# Side-chain swaps in a minibinder against a Collinsella LuxR family regulator

The starting design was a 63-residue minibinder that lay with its first and third helices against a LuxR family transcriptional regulator from Collinsella.

Target sequence, possibly a single domain: MVEAAEPTSDERLDAFVVTFELTERERDILEALVASHESVQDIAATLFLSRSTLYRHIASINKKTGAVSRVALINFFWSWTPQD

Starting design: SEEEEEVQIARNMPVIDEIVAKSKSTAEMIERFREFLRNNPDFSPEVKEILTEFFQELVKERQ

This is the structural model for those sequences.
């Protein structure tokens, strides 16, 4: 049992995806959302998505995680631990 | 605020899904979407733009 180290962002992301049953597409979206403070427009451009499609994915992730907004989702992700 | 606009967008996407799913023609879809926008005069230009983009994508998928 290792309790001395925080998970890496990749380890946290993998555990989060399993816990909240995110799809691979949703994992990629969440990874982009938590990696930067870019606008939705810039993130959508980087992912080759329209803004409306990106908002659709965020809404799906929010429904699965109980978050109410993109900002709430990001804050929840960074405060969340696998044993919660 | 930007967060409030995100909530508005997410809340209204199912409404637009229903307009497209239940309309019998593209003309009816457009008419009902215009009525939807008229019934929501408080939407910012950005919210209207994103919801219109979403509507247009759904219409194209049905064609």
């Amino acid at each position: 049992m290792v309790e001395a180290a925080e998970p890496t962002s990749d380890e946290r992301l993998d555990a989060f995806v399993v816990t909240f049953e995110l799809t691979e597409r949703e994992r990629d979206i969440l990874e982009a959302l938590v990696a930067s403070h870019e606008s939705v427009q810039d993130i959508a451009a980087t992912l080759f998505l329209s803004r409306s499609t990106l908002y659709r994915h965020i809404a799906s992730i929010n429904k699965k995680t109980g978050a109410v907004s993109r900002v709430a989702l990001i804050n929840f992700f960074w405060s969340w631990t696998p044993q919660d | 605020s930007e967060e409030e606009e995100e909530v508005q967008i997410a809340r209204n996407m199912p409404v637009i899904d229903e307009i497209v799913a239940k309309s019998k023609s593209t003309a009816e879809m457009i008419e009902r979407f215009r009525e939807f926008l008229r019934n929501n005069p408080d939407f910012s230009p950005e919210v209207k733009e994103i919801l219109t983009e979403f509507f247009q994508e759904l219409v194209k998928e049905r064609q």

On binder helix 1, Glu2 and Glu6 formed salt bridges with target Arg70, Glu3 hydrogen-bonded to target Ser69, and Ile9 and Met13 rested against target Tyr55. On helix 3, Glu46 and Glu49 paired with target Arg51, while Ile50, Glu53, Phe54 and Glu57 lined the target stretch from Ser50 to Arg56.

All structures and shifts in binding came from computation, not experiment. Each candidate was made from the running best, initially the starting design, and compared with it.

## p.Glu3Lys, p.Glu46Gln, p.Glu49Asp and p.Ile50Tyr

Together, these swaps were expected to reduce affinity sharply. Binder Glu3 had bonded to target Ser69, Glu46 and Glu49 had paired with target Arg51, and Ile50 had touched target Arg51, Ser52 and Tyr55. The candidate could not be placed reliably. Weaker charge pairing or crowding may have contributed, but no single swap could be blamed.

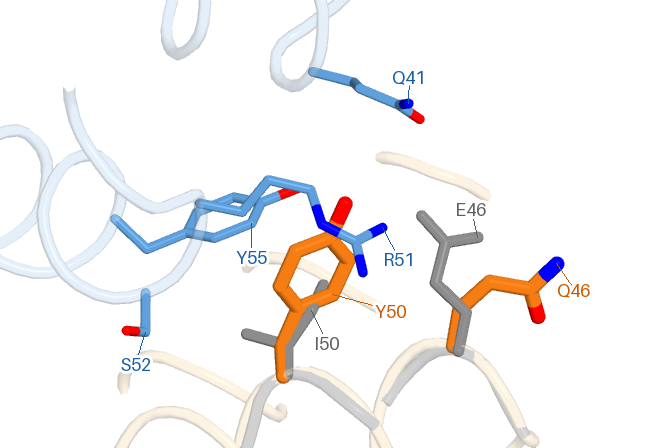
Swaps p.Ile50Tyr and p.Glu46Gln overlaid on the earlier pose, with old side chains in gray, new ones in orange, and target Gln41, Arg51, Ser52 and Tyr55 in blue. These views use one predicted model apiece and draw its polar contacts as dashes; the discussion ignores those that don't recur across predictions.

## p.Glu6Asn, p.Met13Glu, p.Glu49Trp and p.Glu57Leu

Reduced affinity was expected from this combination, which gave no dependable pose. It removed acidic partners of target Arg70 and Arg51, put a charge where binder Met13 had met target Tyr55, and took away the hydrogen-bonding group of binder Glu57. Any of these could have mattered.

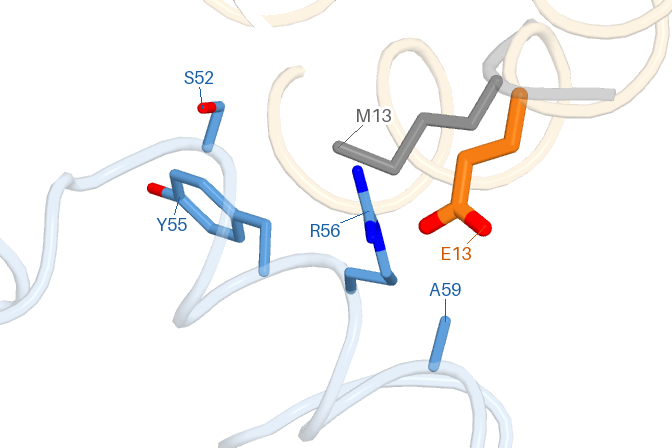
Swap p.Met13Glu overlaid on the earlier pose, beside target Ser52, Tyr55, Arg56 and Ala59.

## p.Ile9Val

The conservative swap p.Ile9Val was expected to reduce affinity. Isoleucine had leaned on target Tyr55, and valine's placement was uncertain. Being a carbon smaller, it may have reached the ring less well.

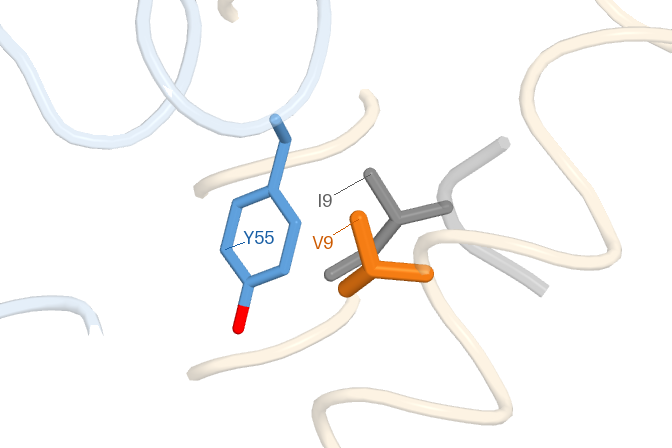
Swap p.Ile9Val beside target Tyr55.

## p.Ile50Val

With p.Ile50Val, predicted affinity was essentially unchanged, and the swap was not kept. Valine touched target Arg51, Ser52 and Tyr55 just as isoleucine had, suggesting that the extra carbon was dispensable here.

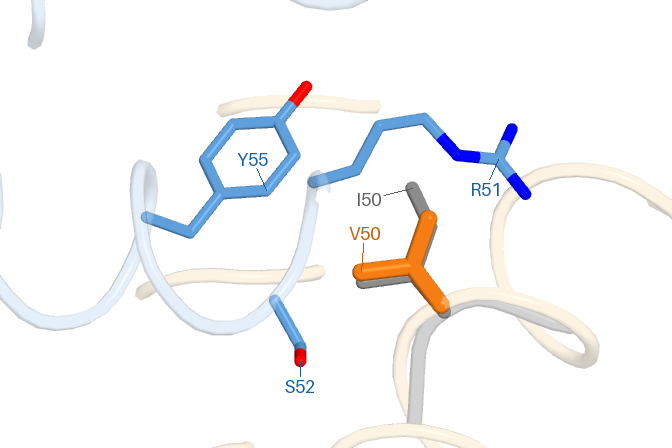
Swap p.Ile50Val among target Arg51, Ser52 and Tyr55.

## p.Glu57Leu

On its own, p.Glu57Leu was expected to reduce affinity. Glutamate had hydrogen-bonded to target Ser50, Ser52 and Thr53. No trustworthy pose emerged with leucine, plausibly because a hydrocarbon side chain cannot bond to this cluster of hydroxyl groups.

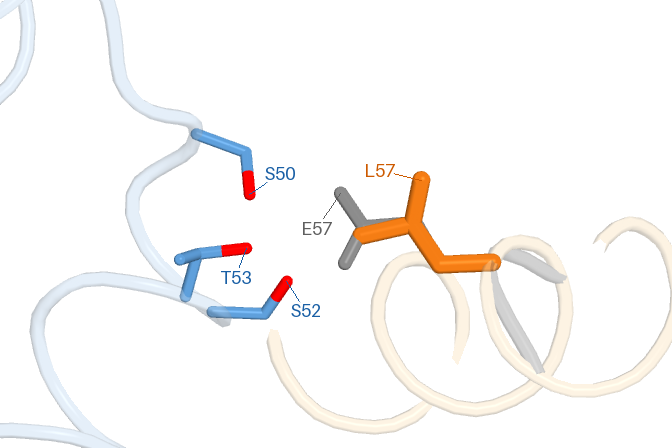
Swap p.Glu57Leu overlaid on the earlier pose, near target Ser50, Ser52 and Thr53.

## p.Glu6Gln, p.Met13Val, p.Glu46Tyr and p.Glu49Gln

These swaps were jointly expected to reduce affinity, and the binding geometry was unresolved. They neutralized binder positions that had formed salt bridges with target Arg70 and Arg51, and shortened the side chain lying across target Ser52, Tyr55 and Arg56. Lost charge attraction was a plausible cause, inseparable from altered packing.

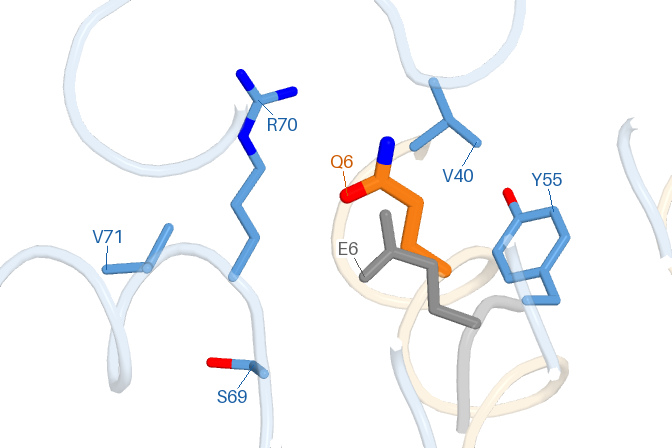
Swap p.Glu6Gln near target Tyr55, Ser69 and Arg70.

## p.Glu53Trp

A reduction in affinity was predicted for p.Glu53Trp. Binder Glu53 had rested against target Ser52, whereas the tryptophan could not be positioned with confidence. Its large ring system may have fitted poorly against so small and polar a neighbor.

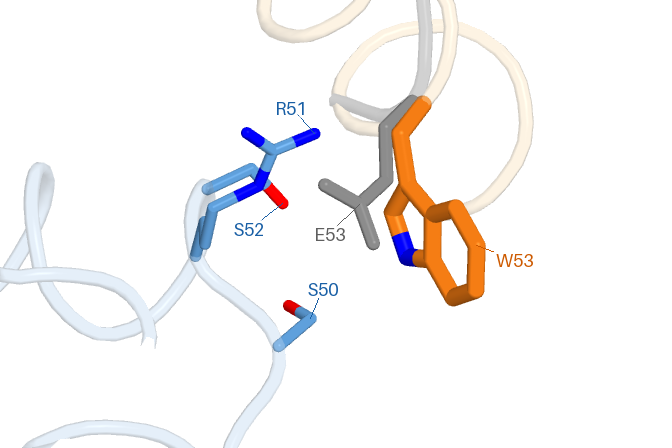
Swap p.Glu53Trp overlaid on the earlier pose, beside target Ser50, Arg51 and Ser52.

## p.Glu57Arg

The charge reversal p.Glu57Arg was expected to reduce affinity, and it left the pose uncertain. Arginine donates hydrogen bonds, so it probably could not replace glutamate as an acceptor for target Ser50, Ser52 and Thr53.

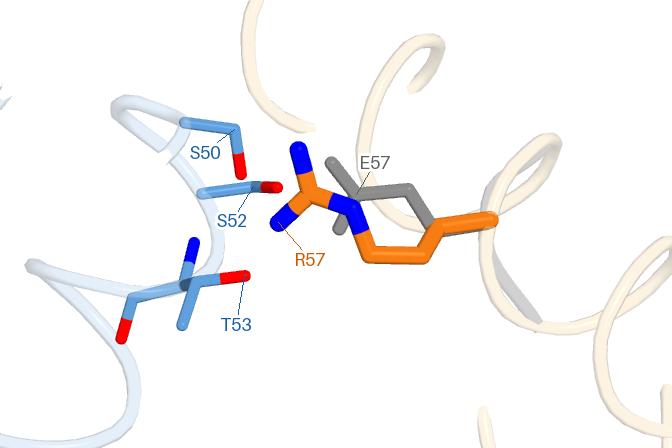
Swap p.Glu57Arg overlaid on the earlier pose, facing target Ser50, Ser52 and Thr53.

## p.Glu57Lys

For p.Glu57Lys, the expectation was again reduced affinity. No reliable contacts could be assigned in place of glutamate's bonds to the target hydroxyls. Lysine likewise lacks an acceptor, and its positive charge may have suited this arginine-bearing surface poorly.

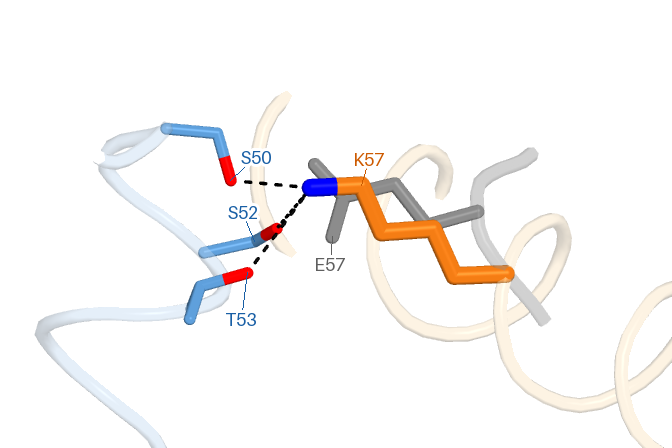
Swap p.Glu57Lys near target Ser50, Ser52 and Thr53.

## p.Ile50Asp

Introducing an acid through p.Ile50Asp was expected to reduce affinity. Isoleucine had nestled among target Arg51, Ser52 and Tyr55, and the candidate had no well-defined pose. Despite the nearby arginine, aspartate probably sacrificed nonpolar contact and was costly to shield from water.

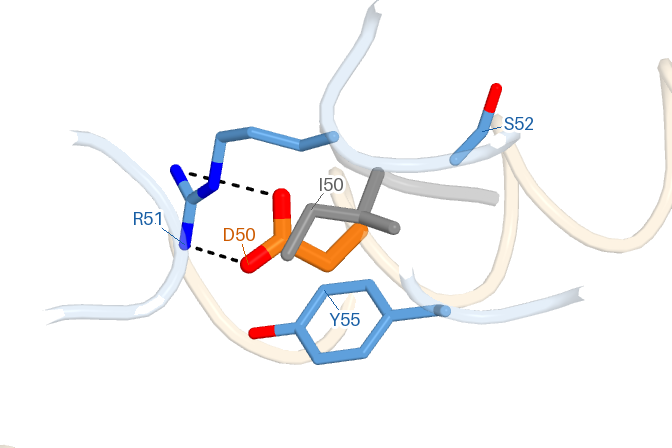
Swap p.Ile50Asp among target Arg51, Ser52 and Tyr55.

## p.Glu57Thr

The swap p.Glu57Thr was predicted to reduce affinity, with no dependable placement. Threonine can form hydrogen bonds, but it is short and neutral. Together with the leucine, arginine and lysine results, this suggested that target Ser50, Ser52 and Thr53 favored a carboxylate with glutamate's reach.

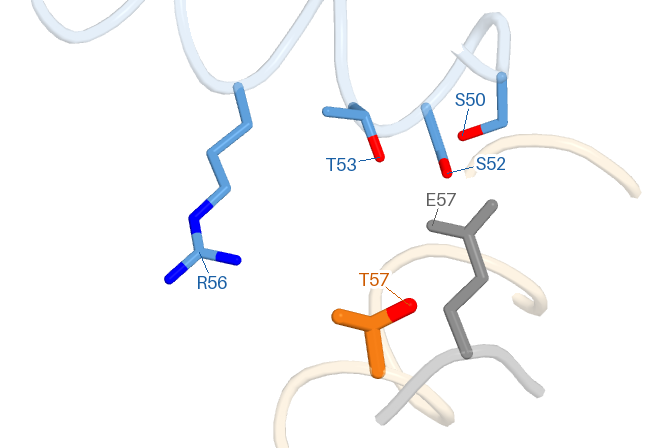
Swap p.Glu57Thr near target Ser50, Ser52, Thr53 and Arg56.

## p.Ile50Tyr

Taken alone, p.Ile50Tyr was expected to reduce affinity, so the starting design remained the running best. The new contacts were uncertain, but tyrosine may have been too bulky for the space by target Arg51, Ser52 and Tyr55 that had accommodated isoleucine and valine.

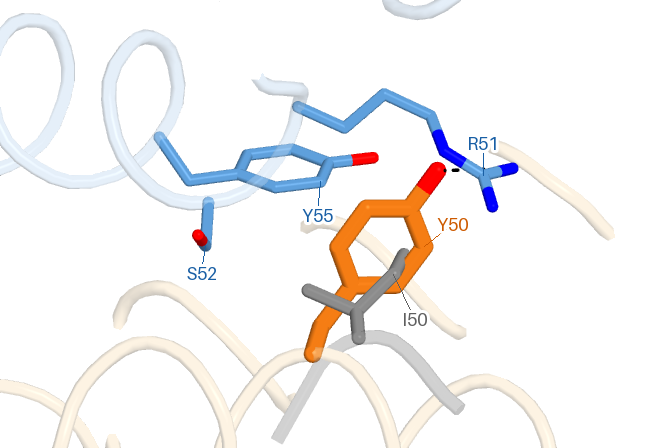
Swap p.Ile50Tyr beside target Arg51, Ser52 and Tyr55.

## p.Met13Phe, p.Val15Ile, p.Ile50Val and p.Phe54Tyr

This set was expected to enhance affinity greatly, and all four swaps entered the running best. Binder Phe13 kept methionine's contacts with target Tyr55 and Arg56 but not Ser52. Binder Val50 and Tyr54 retained their predecessors' partners, and position 15 had no steady target contact before or after.

Elsewhere, binder Glu46 gained a hydrogen bond to target Tyr55, and binder Glu53 bonded to the backbone of target Arg51 and Ser52, while binder Glu57 lost its bond to target Thr53. A rigid ring at position 13 may have improved the seating, but no swap could be credited individually, and p.Ile50Val alone had been neutral.

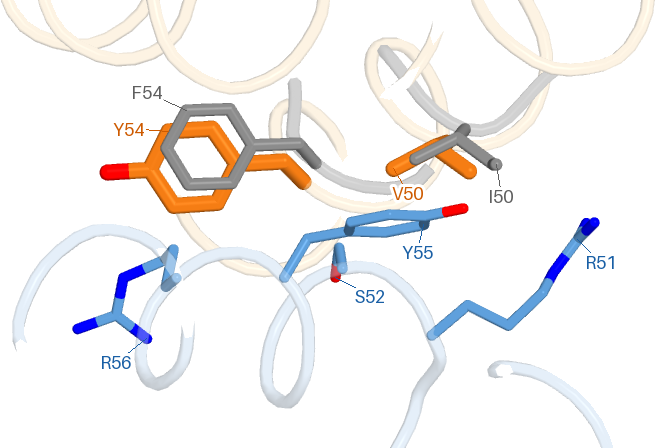
Swaps p.Ile50Val and p.Phe54Tyr against target Arg51, Ser52, Tyr55 and Arg56.

## p.Glu3Val

Enhanced affinity was expected from p.Glu3Val, which was carried forward. Valine stayed against target Ser69 without glutamate's hydrogen bond, and binder Glu6 gained a bond to target Asn62. The lost bond may have been worth little at the rim of the interface, where water competes, although the contacts did not clearly explain the gain.

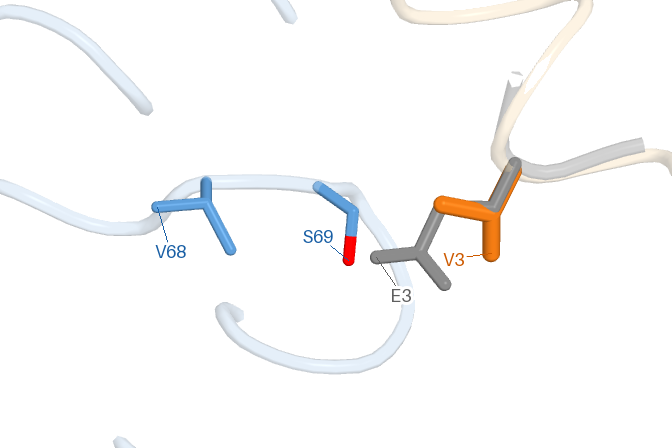
Swap p.Glu3Val beside target Val68 and Ser69.

## p.Tyr54Asp

The swap p.Tyr54Asp was expected to enhance affinity and joined the running best. Tyrosine had simply lain against target Arg56, whereas aspartate kept that contact and added a salt bridge. Binder Asp17 also paired with that arginine, suggesting that charge complementarity served it better than the aromatic ring had.

In addition, binder Phe13 reached target Ala59, and binder Glu57 regained its bond to target Thr53. Binder Val3 lost touch with target Ser69, and the bonds from binder Glu6 and Glu46 to target Asn62 and Tyr55, respectively, disappeared.

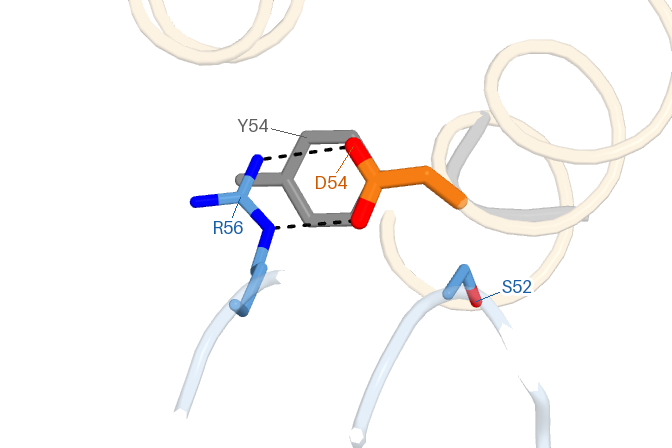
Swap p.Tyr54Asp near target Ser52 and Arg56.

## p.Phe13Met, p.Asp17Glu, p.Val50Ile and p.Asp54His

A large reduction in affinity was expected from these swaps, and none was kept. Binder Glu17 and His54 only grazed target Arg56, losing the aspartates' salt bridges, with His54 also brushing target Ser52. Binder Met13 exchanged target Ala59 for Ser52, binder Ile50 kept valine's partners, and binder Glu53 lost its bond to the backbone of target Arg51. Disrupted pairing with target Arg56 was a likely contributor, though it was not tested separately.

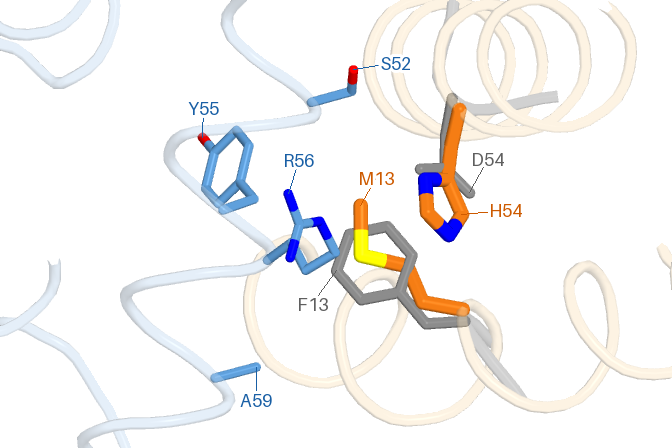
Swaps p.Phe13Met and p.Asp54His near target Ser52, Tyr55, Arg56 and Ala59.

## The final design and the target's preferences

The best design overall carried p.Glu3Val, p.Met13Phe, p.Val15Ile, p.Ile50Val and p.Phe54Asp. Its interface was modelled with confidence, and its expected affinity was far above that of the starting design.

Final design: SEVEEEVQIARNFPIIDEIVAKSKSTAEMIERFREFLRNNPDFSPEVKEVLTEDFQELVKERQ

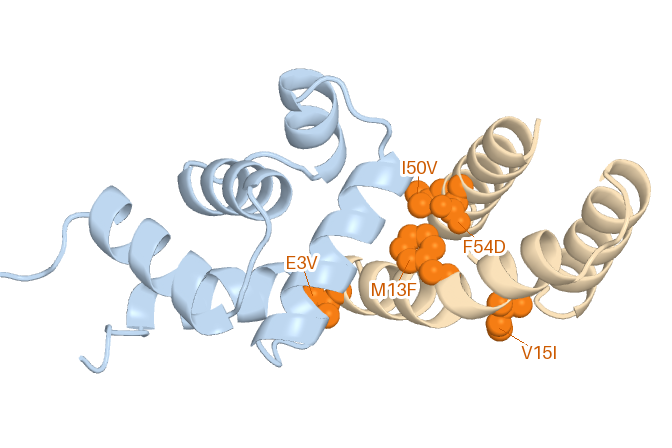
The whole final complex, with the target in pale blue, the binder in pale orange, and side chains that differ from the start as orange spheres.

The predictions favored a nonpolar center around target Tyr55, built from binder Ile9, Phe13 and Val50. Position 9 preferred isoleucine to valine, and position 50 accepted either. Support for Phe13 came only from combined swaps. At the rim, position 3 did better with valine than glutamate.

Around that center, the favored design presented acids: binder Glu2 and Glu6 toward target Arg70, binder Glu46 and Glu49 toward target Arg51, and binder Asp17 and Asp54 toward target Arg56. Binder Glu53 and Glu57 supplied hydrogen bonds to the backbone and hydroxyls of the target stretch from Ser50 to Thr53. The predictions argued against aspartate or tyrosine at binder position 50, tryptophan at 53, every tested replacement of Glu57, and combinations that stripped acidic partners from the target's arginines.